# Editing a helical minibinder against class I hydrophobin 7

The starting design was an 84-residue, three-helix minibinder set against class I hydrophobin 7 from Pleurotus ostreatus. Nothing here was measured; every structure and outcome is a prediction.

Target sequence: SPLQVRTSDKCNTGTVHCCNSMKKSDSADISKIASLLQLDVKGVVGDVGLQCSPLVSLVGGGSKCSGQTVCCDQTKFNGLVNIGCSPINVGL

Starting binder: NEEEEENEMEIRLIAFVIHLLLLENYLKKKDPDKNESLRKYKKALRAFESFKKFVDKNKKFKKEYSSDIKEFESELKKVKKKIQ

Predicted starting complex, target first:
Amino acid sequence: SPLQVRTSDKCNTGTVHCCNSMKKSDSADISKIASLLQLDVKGVVGDVGLQCSPLVSLVGGGSKCSGQTVCCDQTKFNGLVNIGCSPINVGL
Amino acid sequence: NEEEEENEMEIRLIAFVIHLLLLENYLKKKDPDKNESLRKYKKALRAFESFKKFVDKNKKFKKEYSSDIKEFESELKKVKKKIQ
């Protein structure tokens, strides 16, 4: 059978988002604050995106993302905080 | 400095949302324990209060997040009602 073109940079678990800010899951910021506030962070998955909007321009909308493009598992409060985000290379 | 204050505010916002998410996921269990649910609620409430305290110290943050704070208070009331 013919080789398929890779789709590895697509968001298979949700929609692509454009986020104003990102906090990496392995950052000292998250570890330090969680420790100081005695938070249970065992359930944190992936990076956290802040103030994200769906990037509908990937389907032909024409908008450009001035922030970082990510694929997120969950959005809370209309994209204010987004959990389980991974950077995504949305191509040209 | 302003960048450090914004970072601290954002970390507290994230902590609140994580505690809220953990509580919501716990409440989806078949028979969630009331005392454990209340313990998780208290953690989410404390995280919210920490975030709000940080926001209230800065006019820019207070202006930017005032509607979100009202929404967070409403959401906390809703989730509290689910605890039996």

Residues below belong to the binder unless marked as the target's. Helix 1 supplied most of the interface: I11 lay against target I33, L13 against target L80 and V81, I14 against target V48 and L50, and V17 against target K76, F77 and V81. Flanking this largely nonpolar stripe, E10 and E24 formed salt bridges with target K23 and K76, respectively. F16 and L20 joined helix 3 around target F77, a loop residue.

## Round 1: E3K+N7K+L21I+F72M

E3K+N7K+L21I+F72M left predicted affinity about the same. K7 gave up the hydrogen bonds from N7 to target K23 and D29, while position 3 stayed outside the interface. I21 shifted from target Q74 to target K76, and M72 kept target F77 but lost target L80. The starting design remained the incumbent, the best so far.

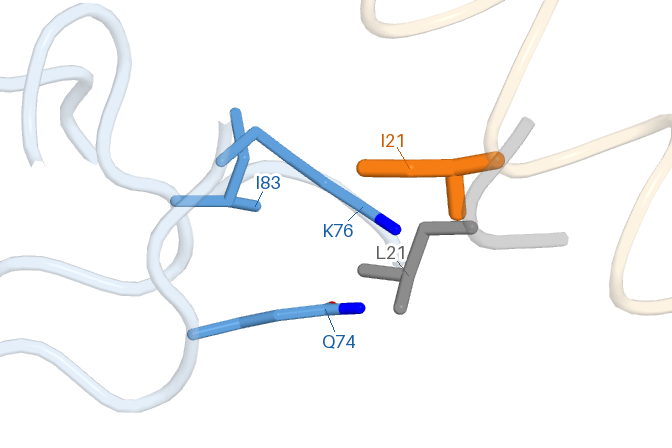
L21I beside target Q74, K76 and I83, with the old side chain gray, the new one orange and target residues blue. The close-ups each come from a single predicted structure, whose polar contacts are dashed; the text follows the consensus of the predictions, so the two can differ.

## Round 2: N7K+L13Y+I18F+E24Y

N7K+L13Y+I18F+E24Y was expected to reduce affinity greatly and was discarded. No reliable binding geometry emerged, so only the old contacts offer clues. Aromatic rings may have been too bulky at L13, against target L80 and V81, or at I18, which grazed target V44 and I83. E24Y also removed the charge that paired with target K76.

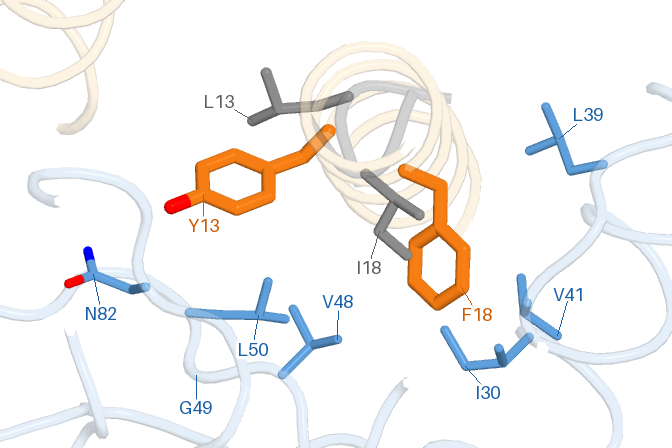
I18F and L13Y, with target residues including I30, L39, V48 and L50.

## Round 3: L21I+L22H+A47F+F72M

With L21I+L22H+A47F+F72M, predicted affinity was slightly higher, and this design became the incumbent. On helix 2, F47 reached target L36, a nonpolar partner that the small alanine had not engaged. I21 touched target Q74 and K76, H22 brushed target L39 instead of target D40, and M72 again kept target F77.

L21I and F72M had also appeared in round 1, which hints that L22H or A47F helped, although neither was isolated.

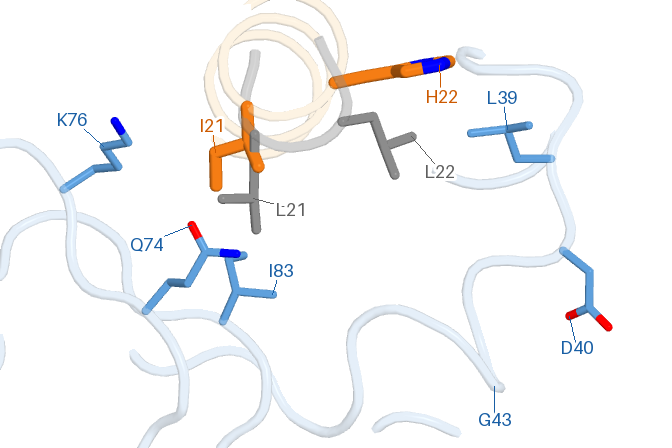
L21I and L22H near target L39, D40, Q74 and K76.

## Round 4: E5K+L23V+S50N

E5K+L23V+S50N was expected to leave affinity essentially unchanged, and the incumbent stayed. None of these positions held a lasting target contact before or after. Elsewhere, H19 and H22 settled against target L39, while F47 lost target L36 and E8 lost a salt bridge to target K32, shifts that may have balanced out.

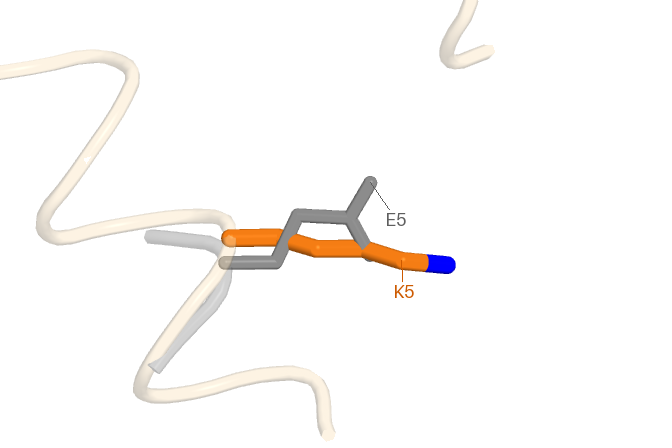
E5K, with no target residue close enough to be drawn.

## Round 5: H19S+E71D+E75D+K80L

The design with H19S+E71D+E75D+K80L was expected to be a stronger binder and became the incumbent. Yet the shortened side chains mostly withdrew: S19 only skimmed target L37, where H19 had rested, and D71 lost the hydrogen bond to target N78 and most of the contact with target F77. D75 stayed against target F77, and position 80 remained off the interface.

K43 on helix 2 newly met target L37, perhaps because serine left it room, but the contacts do not clearly explain the gain.

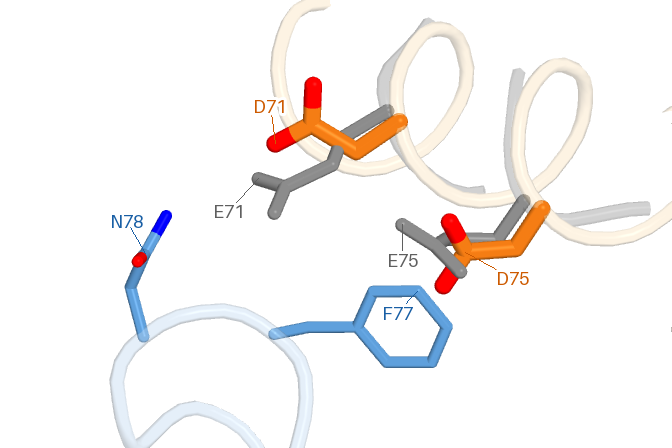
E71D and E75D beside target F77 and N78.

## Round 6: N7K+N25R+K29R+S66K

Predicted affinity held level with N7K+N25R+K29R+S66K, so the edits were not kept. Late in helix 1, the long R25 reached target V44 and hydrogen-bonded to target Q74, where asparagine had found no steady partner. The loss of N7's hydrogen bonds and of the salt bridges from E8 and E10 may have offset this. Positions 29 and 66 stayed clear of the target.

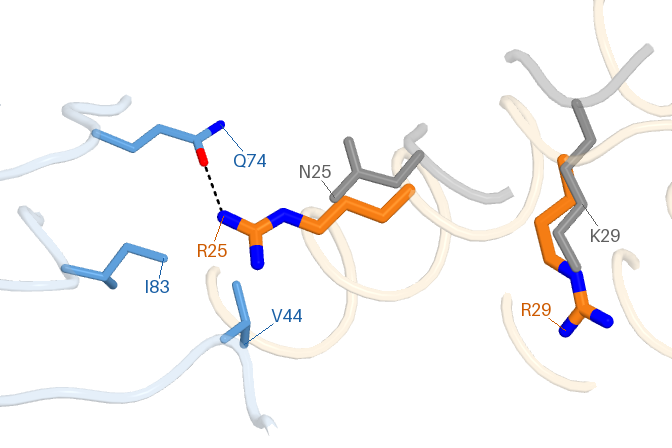
N25R and K29R, with target V44, Q74 and I83.

## Round 7: E8M+F16M+V17F+E64H

E8M+F16M+V17F+E64H made predicted affinity far lower and was dropped. The binder could not be placed with confidence. V17 had fitted among target K76, F77 and V81, where phenylalanine plausibly lacked space. The other edits removed a salt bridge to target K32, an aromatic partner for target F77 and the glutamate that hydrogen-bonded to target Q51, so the cause may have been shared.

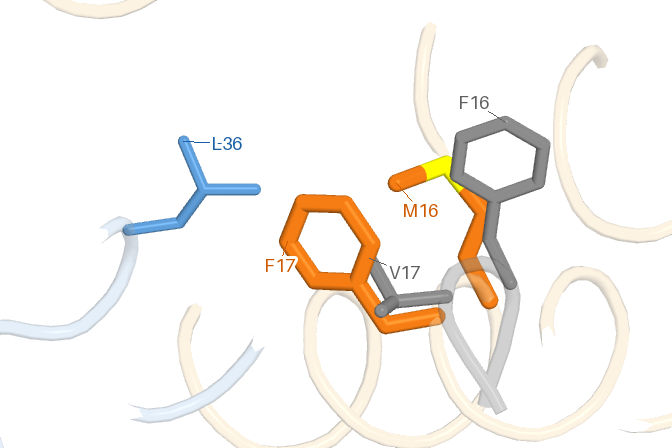
V17F and F16M with target L36, the old binder overlaid on the new pose.

## Round 8: E6K+N7K+F54Y

The E6K+N7K+F54Y variant was expected to bind about as strongly as the incumbent and did not replace it. Positions 6 and 54 made no stable target contact, and K7 only grazed target D29. As the loss of N7's hydrogen bonds was the only evident interface change, they probably contributed little.

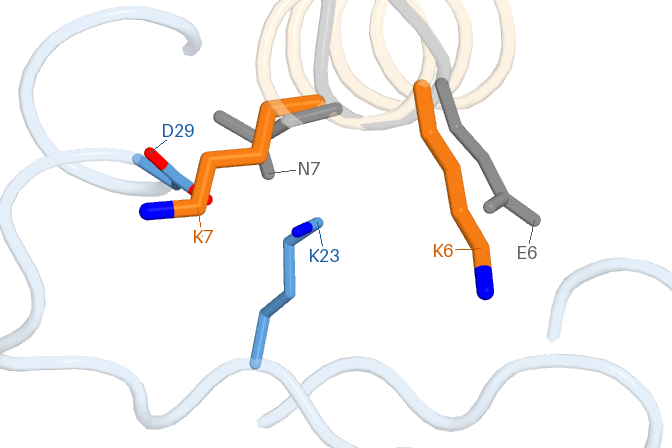
N7K and E6K, with target K23 and D29.

## Round 9: I14V+I18F+D68F

I14V+I18F+D68F was expected to give a much weaker binder and was set aside. The smaller V14 retained target I33 and L50 but lost target K23 and V48. F18 spread across target I30, I33, L37, V44 and V48, and F68 added target F77 to its contact with target L80.

Meanwhile, N7 lost its hydrogen bond to target D29, and E8 and I11 parted from target K32. The new rings may have pushed helix 1 out of its seat, a reminder that broader contact need not mean better fit.

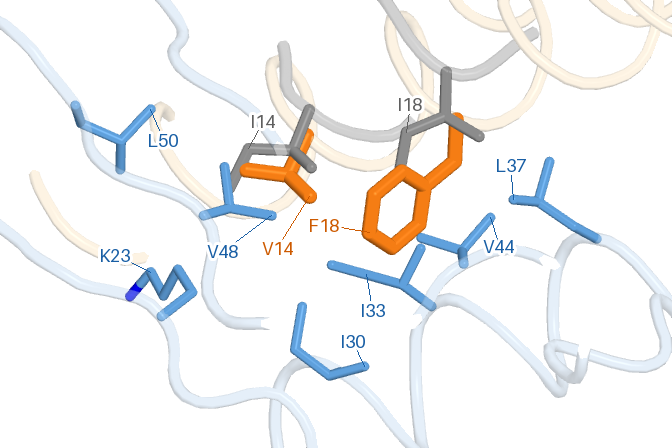
I18F and I14V among target residues including I33, L37, V48 and L50.

## Round 10: N7Q+Y65L+D75W

Predicted affinity was lower with N7Q+Y65L+D75W, and the incumbent stood. Q7 kept a hydrogen bond to target D29 but not to target K23. On helix 3, L65 and W75 preserved the contacts with target L80 and F77, respectively. However, L20 lost target F77, and K43 lost a hydrogen bond to the backbone of target L37. One possibility is that the large tryptophan disturbed the arrangement around target F77.

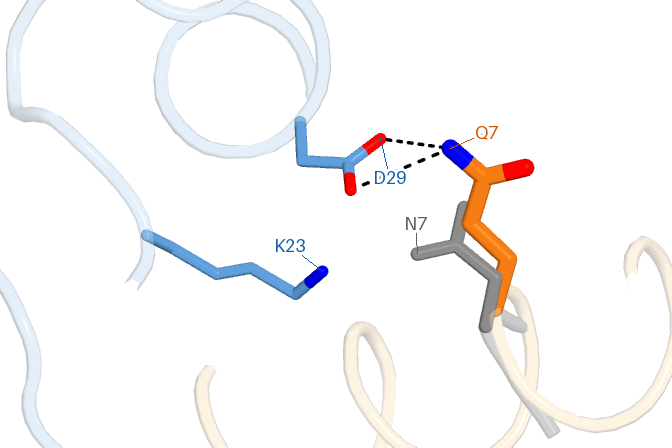
N7Q beside target K23 and D29.

## Round 11: E8W+A15E+S19E+E64L

E8W+A15E+S19E+E64L was expected to reduce affinity sharply and was rejected. The modelled complex was too uncertain to interpret. A15 had rested against target L37, with S19 nearby, so glutamates there would probably have pressed charges onto a nonpolar surface, at the cost of shedding water. The other edits removed polar links to target K32 and Q51.

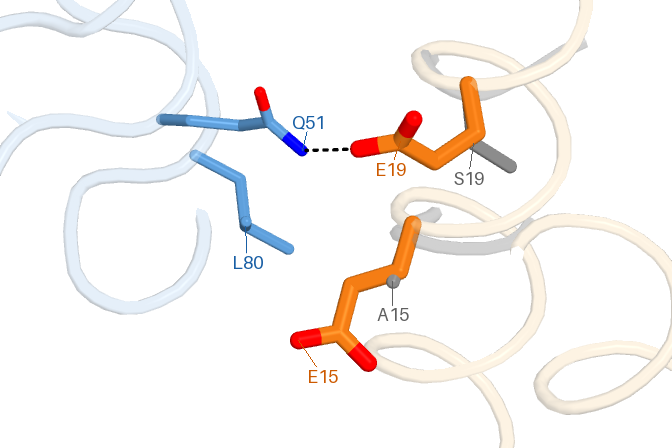
A15E and S19E with target Q51 and L80, the old binder overlaid on the new pose.

## Round 12: N7K+D33S+F54Y+E64Q

N7K+D33S+F54Y+E64Q brought no appreciable change in predicted affinity and was not carried forward. This time K7 replaced the asparagine's hydrogen bonds with a salt bridge to target D29. Q64 lost the hydrogen bond to target Q51, I18 lost target I83, and positions 33 and 54 stayed uninvolved. Either the changes cancelled or each mattered little.

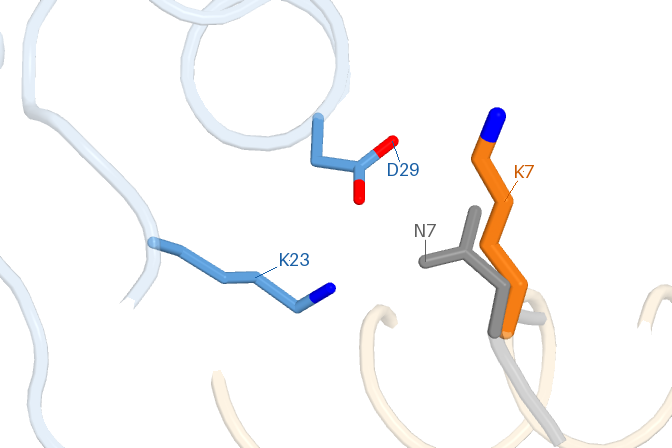
N7K beside target K23 and D29.

## Round 13: N7H+I14W+V17L+I18F

With N7H+I14W+V17L+I18F, predicted affinity was far lower, and the incumbent was retained. No dependable placement was found. Besides replacing the peripheral N7, these edits enlarged the middle of helix 1, where I14 had met target I33, V48 and L50, V17 had met target F77 and V81, and I18 had met target L37 and I83. Overcrowding is a likely explanation.

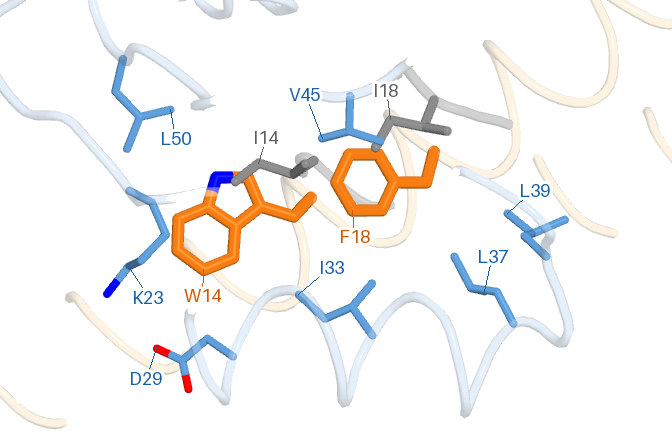
I14W and I18F, with target residues including I33, L37, V45 and L50.

## Round 14: E5K+N7K+N25R

E5K+N7K+N25R was expected to enhance affinity slightly, giving a new incumbent. R25 again hydrogen-bonded to target Q74, K7 only brushed target D29, and K5 had no steady partner. R12 no longer sat near the like-charged target K32, though I18 lost target I83.

Round 6 had also included N7K and N25R without a gain, but here the salt bridges from E8 and E10 survived. That may explain the small difference, although no single edit can be credited.

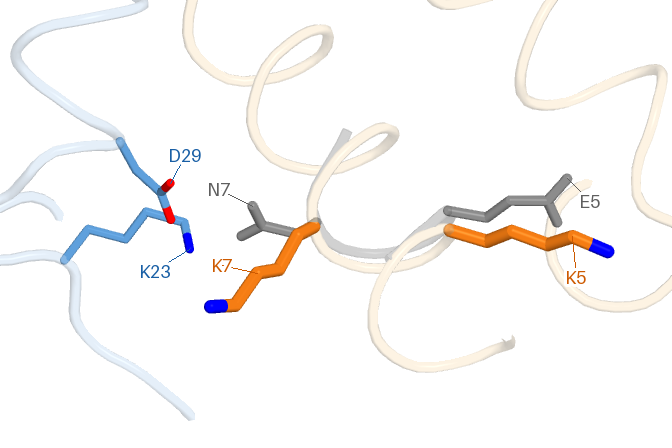
N7K and E5K, with target K23 and D29.

## The resulting design

The best design combined the edits of rounds 3, 5 and 14. It was expected to be a far stronger binder than the start, and its interface was modelled with confidence.

Final binder: NEEEKEKEMEIRLIAFVISLIHLERYLKKKDPDKNESLRKYKKALRFFESFKKFVDKNKKFKKEYSSDIKDMESDLKKVLKKIQ

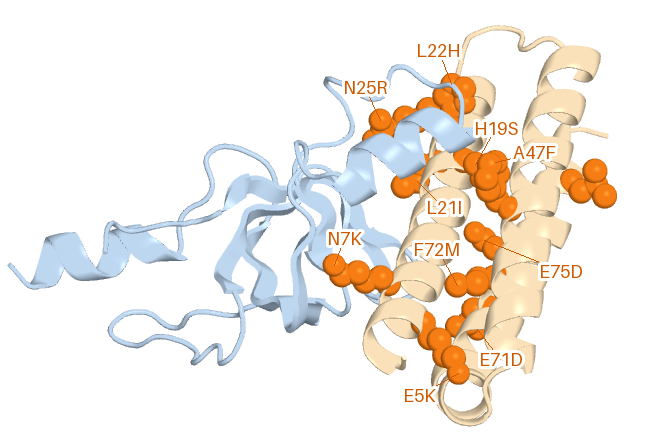
The whole final complex, with the target pale blue, the binder pale orange and side chains that differ from the start as orange spheres.

## What this target wants from a binder

The predictions favored a helix with moderately sized aliphatic side chains at I11, L13, I14, V17, I18 and I21, covering a nonpolar surface that included target I33, L37, V48, L50, L80, V81 and I83. F16, L20 and M72 gave target F77 hydrophobic neighbours, while aromatic F47 covered target L36 and L37, and Y65 met target L80.

Around that core, they favored complementary polar groups: acidic E8 and E10 for target K32 and K23, and E24 and D75 for target K76. Long side chains supplied hydrogen bonds, from R25 to target Q74, from K43 to the backbone of target L37, and from E64 and Y65 to target Q51. Position 7 accepted asparagine or lysine.

The predictions disfavored sets that added bulk at positions 13, 14, 17 or 18, and every variant containing I18F had far lower predicted affinity. Glutamates facing target L37 and tryptophan at position 75 also merit caution. All these edits came in groups, so individual blame is uncertain, but the pattern favored preserving the compact core and editing its edges.